The binder covers a helical stretch of a nucleotide pyrophosphohydrolase from Halobacteria, together with the loop that follows it. Along the helix, aliphatic side chains, a tyrosine and a glycine lie among charged and polar residues, while the loop offers another tyrosine, a glycine, a serine, a proline and a glutamate. Structure-based predictions supply every structure and binding effect described here, and none has been measured.

Target sequence: MNEQDKVASFVQEHEMESPPTYRLLDVVSELGEVAKDAAESTDYGSSPEEVNIASDEIGDVLFSLLALAEATEIDAGEALEEAMAKYDERIADSGTPSSGN

Starting binder, 74 residues: MKEEIRKEYKENYKKIQDLKDEVELVLKMHAEGSPEEKKAADEFVESGKVKEILKQFLELVKKNAELLRILEKQ

Backbone model:
């Protein structure tokens, strides 16, 4: 995945290598920031239709996930394709003719 | 009804932020800490607490997403 290669280069250039467990903690931290955006933008549930997540928080989550994928030697692009194929199977199964077994 | 759901949302949100703060402290100790602090961060990670934090964090986030969806429909 091209974006994953950019993250890997950034990590190497800045000597930010980290064990997979710490990368997982990074993901938890960034998702906590997304939860903060959701809570603040909705006034803690008072205005649920006004949920808004800042684009830089999306970027931070994406960075942390790609760094985790790199640290665990997973190709995130292939993982995404596998997940989408699984979602397609769920959709196809629900649309399968009832007599098909 | 809505008032009770909002109260639960706020209580869960506080717990989510407490877990985030704990994780951020560990990350800071690892990245910027003294040798003693880096060692303490490693011990935290090796103790199995990451698994417990992840489990609690995911449960709370999923619950609050559900509560927000319920509030939106009402």
């Amino acid at each position: 995945m091209n974006e994953q290669d950019k993250v890997a280069s950034f990590v190497q250039e800045h000597e930010m290598e980290s064990p997979p467990t710490y990368r997982l903690l990074d993901v938890v931290s960034e998702l906590g920031e997304v939860a903060k955006d959701a809570a603040e933008s909705t006034d803690y549930g008072s205005s649920p239709e006004e949920v808004n997540i800042a684009s830089d928080e999306i970027g931070d989550v994406l960075f942390s996930l790609l760094a985790l994928a790199e640290a665990t030697e997973i190709d995130a692009g292939e993982a995404l394709e596998e997940a989408m194929a699984k979602y397609d199977e769920r959709i196809a199964d629900s649309g399968t003719p009832s007599s098909g077994n | 009804m809505k008032e009770e759901i909002r109260k639960e949302y706020k209580e869960n949100y506080k717990k989510i932020q407490d877990l985030k703060d704990e994780v951020e402290l560990v990350l800071k100790m690892h990245a910027e800490g003294s040798p003693e602090e880096k060692k303490a961060a490693d011990e935290f990670v090796e103790s199995g607490k990451v698994k417990e934090i992840l489990k609690q964090f995911l449960e709370l986030v999923k619950k609050n997403a559900e509560l927000l969806r319920i509030l939106e429909k009402q």

The site runs from Thr21 to Thr42 in the target's helix and from Tyr44 to Glu49 in its loop. The binder's first and third helices lie along it, and the second meets the end bearing Thr21 and Tyr22. Each design makes a single replacement in the running best, initially the starting binder, and is compared with it.

Design 1 makes the replacement Arg6Ala, early in the binder's first helix, and predicted affinity falls. The arginine lies against Gly45 and Ser46 of the target loop, whereas alanine only grazes Tyr44. No salt bridge is involved, so the loss probably reflects the reach of the long side chain, which a methyl group cannot match. Arg6 stays.

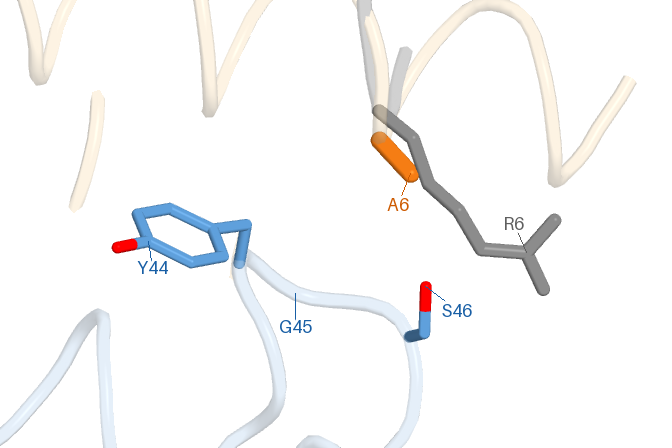
Arg6Ala beside target Tyr44, Gly45 and Ser46, with the old side chain gray, the new one orange and the target's residues blue. These views use one predicted model apiece and draw its polar contacts as dashes; the text counts only contacts that most of the models share.

Design 2 carries Lys20Gln, midway along the first helix, and predicted affinity is essentially unchanged. Lysine rests on target Gly32 and Glu33 and forms a salt bridge with the glutamate. Glutamine keeps the Gly32 contact and hydrogen-bonds to Glu33 and the backbone of Ser29, while the binder's Gln17 loses its bond to the Gly32 backbone. The new polar contacts may roughly offset those lost. The running best keeps Lys20.

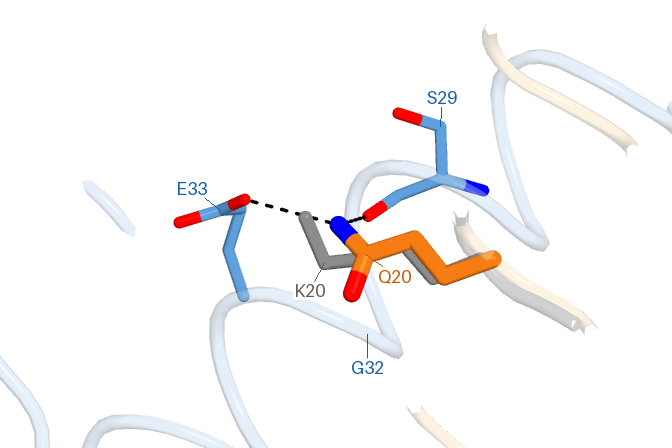
Lys20Gln with target Ser29, Gly32 and Glu33.

In design 3, Val50Leu in the third helix is disfavored by the calculation. Valine touches target Thr21 and Leu25, but leucine retains only Leu25, which the binder's Val26 now also meets. Both side chains are hydrophobic, so the difference is probably one of shape, with the compact valine fitting this spot better. The replacement is dropped.

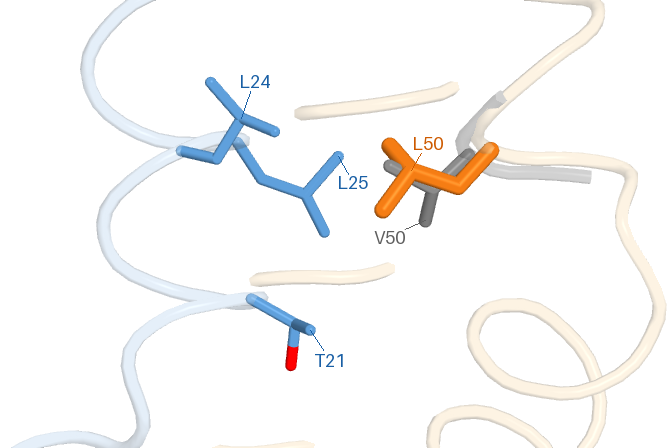
Val50Leu with target Thr21, Leu24 and Leu25.

Design 4 introduces Leu27Ala in the first helix and is less likely to bind, by the model. Leucine spans target Tyr22, Leu25 and Asp26, whereas alanine merely brushes Tyr22 and Asp26. Elsewhere, the binder's Lys20 gains contact with Ser29 and its Val26 with Leu25, but its Glu24 loses a hydrogen bond to Ser29 and its Glu72 parts from Glu49. The likely cost is the nonpolar surface that leucine buries, and Leu27 is retained.

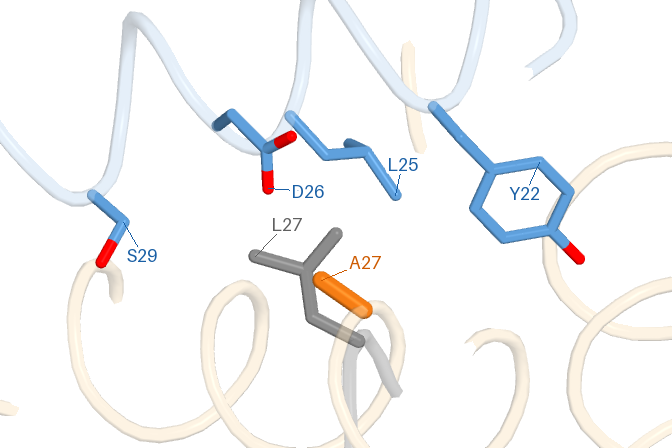
Leu27Ala with target Tyr22, Leu25, Asp26 and Ser29.

With Val45Trp in the second helix, design 5, the modelled interface deteriorates sharply. Valine sits against target Thr21 and Tyr22, but the tryptophan variant cannot be placed on the target with confidence, so its contacts are unknown. An indole ring may simply be too large here, close to where the binder's Ala41 and Asp42 hydrogen-bond to Tyr22. Val45 stays.

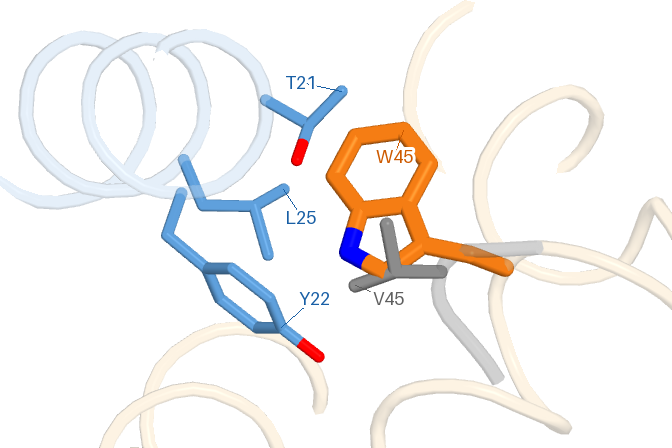
Val45Trp with target Thr21, Tyr22 and Leu25.

Design 6, Phe57Tyr in the third helix, is predicted to weaken binding greatly. Phenylalanine covers target Val28, Leu31 and Gly32. Tyrosine still touches Val28 and Leu31 and adds hydrogen bonds to the backbone of Val28 and Gly32, while the binder's Glu72 loses contact with Glu49. These contacts alone do not explain so large a drop. One possibility is that burying a hydroxyl in this nonpolar patch costs more than the bonds return, since backbone groups in a helix generally have partners already. Phe57 is kept.

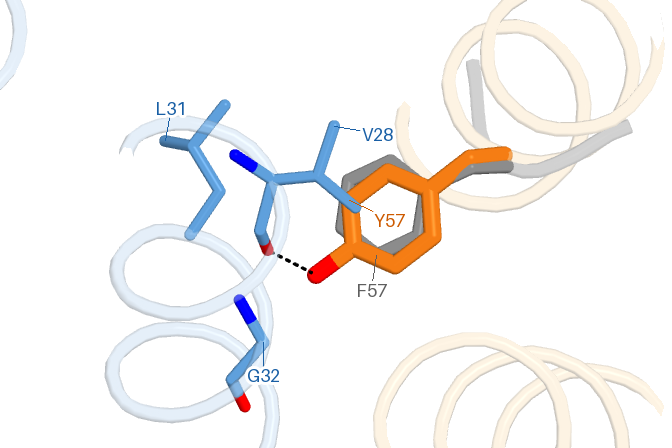
Phe57Tyr with target Val28, Leu31 and Gly32.

Predicted affinity falls in design 7, which carries Val23Ile in the first helix. Valine touches target Leu25, and isoleucine reaches Val28 as well. The wider contact brings no benefit, which suggests that the extra carbon crowds a place where the helices approach closely. The running best is unchanged.

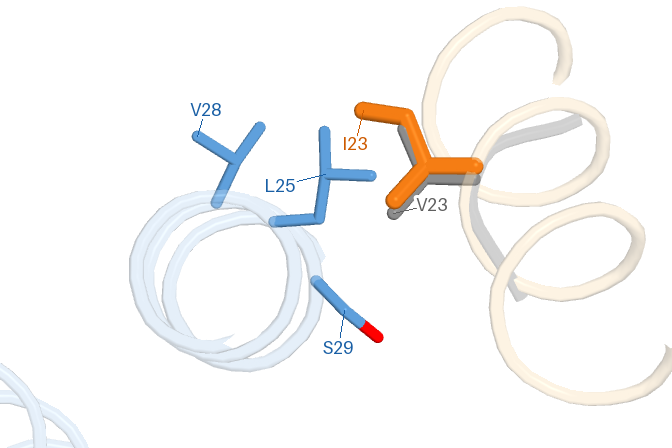
Val23Ile with target Leu25, Val28 and Ser29.

Design 8 places Leu71Phe near the end of the third helix and is strongly disfavored by the calculation. Leucine lies against Gly45 and Pro48 of the target loop, whereas phenylalanine meets Gly45 and Ser46 and leaves the proline. Other binder residues lose contacts too: Arg6 with Gly45, Phe57 with Gly32 and Leu68 with Thr42. The rigid ring appears to fit the loop poorly and to disturb packing well beyond it. Leu71 remains.

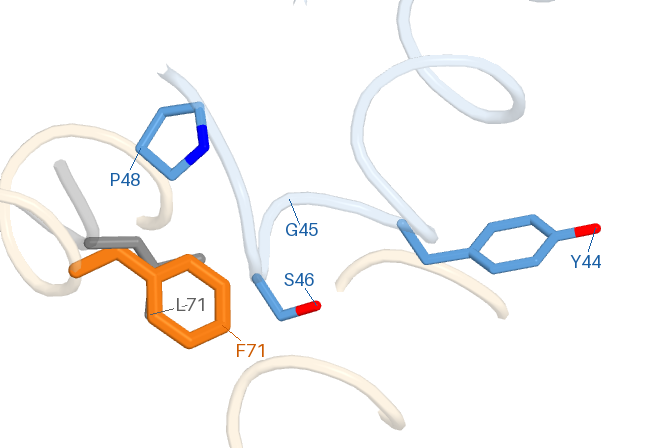
Leu71Phe with target Tyr44, Gly45, Ser46 and Pro48.

In design 9, Glu72Asp at the end of the third helix leaves the modelled interface about as good as before. Glutamate touches target Pro48 and Glu49. Aspartate keeps the proline contact and brings its negative charge near that of Glu49. Any repulsion seems mild, perhaps because water screens charges at the edge of the site. The replacement is not adopted.

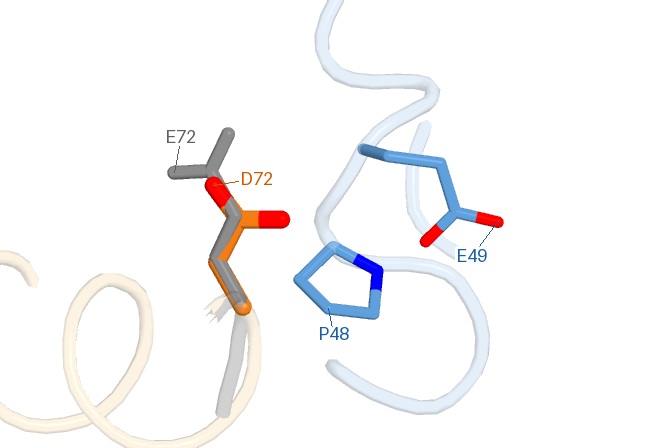
Glu72Asp with target Pro48 and Glu49.

Design 10 has Leu27Val in the first helix, which is predicted to weaken binding. Valine keeps target Leu25 but no longer reaches Tyr22 or Asp26, and a new contact between the binder's Lys20 and Ser29 does not make up for this. Taken with the alanine variant, the result suggests that the position needs leucine's length as well as its nonpolar character. Leu27 stays.

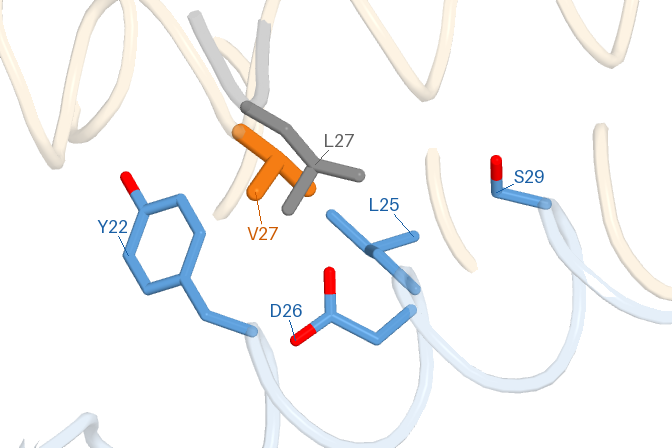
Leu27Val with target Tyr22, Leu25, Asp26 and Ser29.

Design 11 carries Gln17Met in the first helix, and predicted affinity rises. Glutamine hydrogen-bonds to the backbone of target Gly32. Methionine gives up that bond and instead lies against Gly32 and Lys36, while the binder's Glu72 loses contact with Glu49. Glycine leaves a shallow opening on a helix, and lysine has a long aliphatic stem, so a flexible nonpolar side chain plausibly suits this surface better than an amide. This design becomes the running best.

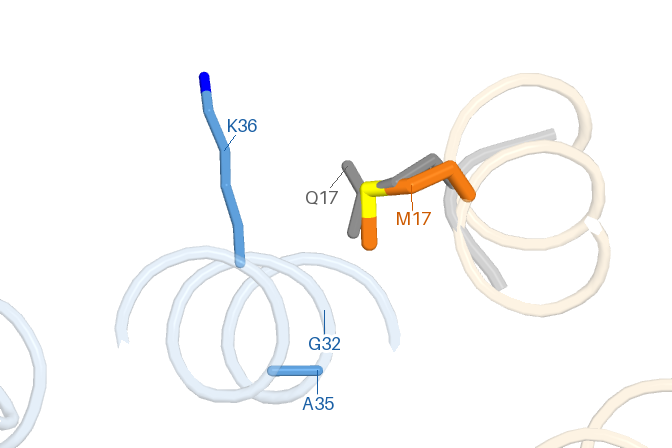
Gln17Met with target Gly32, Ala35 and Lys36.

Design 12 adds Leu71Lys in the third helix and is much less likely to bind, by the model. In place of leucine's contacts with target Gly45 and Pro48, lysine touches Ser46 and hydrogen-bonds to the backbone of Gly45 and Ser46. The binder shifts: its Arg6 leaves Gly45 and forms a salt bridge with Asp43, its Tyr9 meets Gly45, and its Val50 meets Thr21. Lysine and phenylalanine both give up Pro48, so leucine's fit against the proline probably matters more than added polar bonds. The running best keeps Leu71.

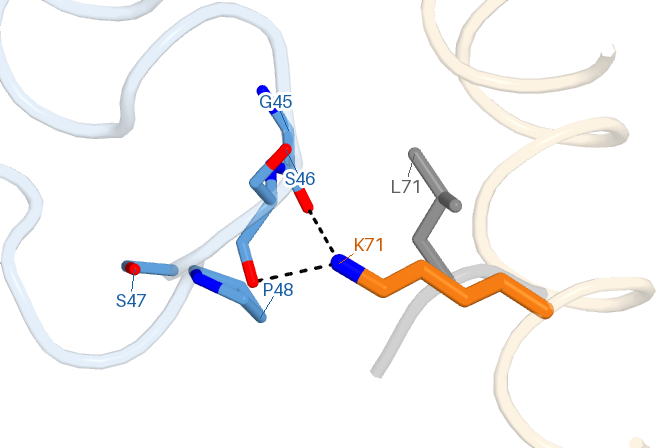
Leu71Lys with target Gly45, Ser46, Ser47 and Pro48, the old binder being laid onto the new pose.

In design 13, Met17Phe in the first helix makes predicted affinity fall steeply. Methionine covers target Gly32 and Lys36, but with phenylalanine no reliable arrangement of the complex emerges. Hydrophobicity alone therefore seems insufficient here. An unbranched chain can bend along a shallow surface that may have no room for a rigid ring. Met17 is retained.

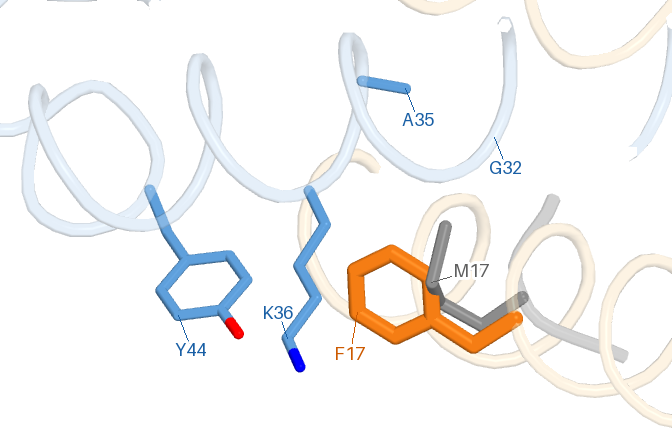
Met17Phe with target Gly32, Ala35, Lys36 and Tyr44.

With Val23Ala in the first helix, design 14, the modelled interface improves. In the running best, valine touches both target Leu25 and Val28, and alanine keeps these contacts despite its smaller size. The binder's Glu24 also settles against Ser29, and its Ile53 against Val28. A small residue probably lets neighboring side chains move closer, a reading that agrees with the poorer result for isoleucine. Ala23 joins Met17 in the new running best.

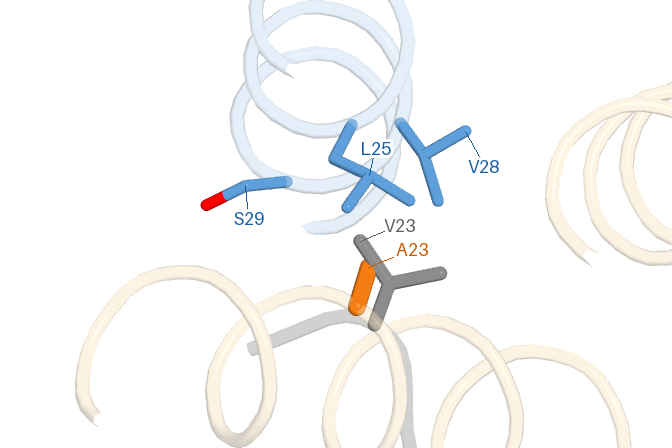
Val23Ala with target Leu25, Val28 and Ser29.

Design 15 introduces Leu27Asp in the first helix, and the modelled interface deteriorates severely. Leucine's contacts with target Tyr22, Leu25 and Asp26 disappear, leaving a carboxylate near the like charge of Asp26. The binder's His30 also loses a hydrogen bond to Tyr22. Repulsion added to lost packing would explain why the penalty is larger than those seen with alanine and valine. The replacement is discarded.

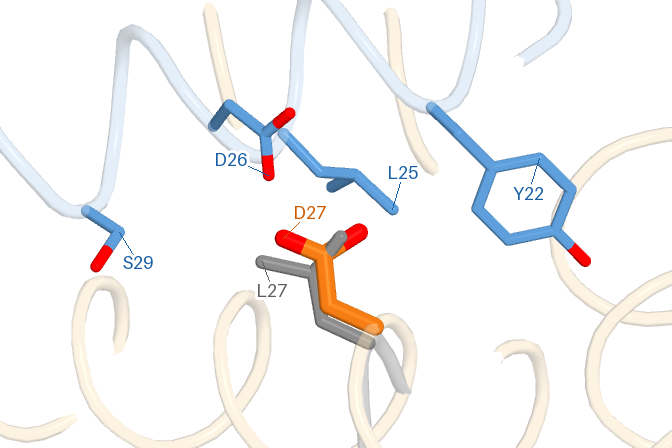
Leu27Asp with target Tyr22, Leu25, Asp26 and Ser29.

Design 16, Glu72Ala in the third helix, is neither favored nor disfavored by the calculation. Glutamate touches target Pro48 and Glu49 in the running best, and alanine retains only Pro48. As with aspartate, the change matters little, suggesting that neither the charge nor the Glu49 contact contributes much. Glu72 is kept.

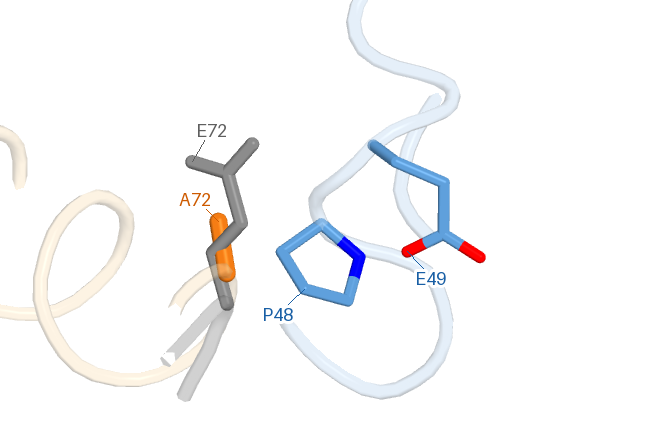
Glu72Ala with target Pro48 and Glu49.

The best design overall is design 14, which carries Gln17Met and Val23Ala. Its interface is modelled with confidence, and it is far more likely to bind than the starting binder, by the model.

Final binder: MKEEIRKEYKENYKKIMDLKDEAELVLKMHAEGSPEEKKAADEFVESGKVKEILKQFLELVKKNAELLRILEKQ

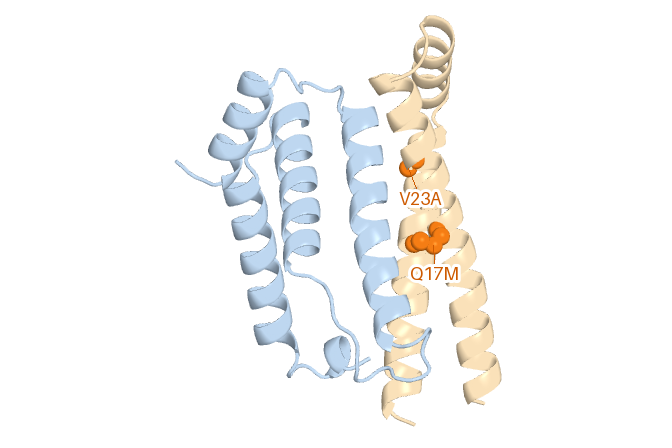
The whole final complex, with the target pale blue, the binder pale orange and the side chains that differ from the start, Met17 and Ala23, as orange spheres.

Against this target, the predictions favor nonpolar side chains closely matched to the space available. Along the target helix, they favor the binder's flexible Met17 over Gly32 and Lys36, a small Ala23 against Leu25 and Val28, the longer Leu27 across Tyr22, Leu25 and Asp26, and the unsubstituted ring of Phe57 over Val28, Leu31 and Gly32. Compact valines suit binder positions 45 and 50, near target Tyr22 and Leu25. At the loop, the binder's Leu71 should stay against Pro48, and its Arg6 should keep its reach to Gly45 and Ser46. There is more freedom at binder position 20, which accepts glutamine, and at position 72, which accepts aspartate or alanine.

The predictions disfavor aromatic rings at binder positions 17, 45 and 71, added bulk at 23 and 50, and shorter side chains at 6 and 27, especially an acidic one facing target Asp26. They also disfavor polar groups at binder positions 57 and 71, even when these form new hydrogen bonds to the target backbone.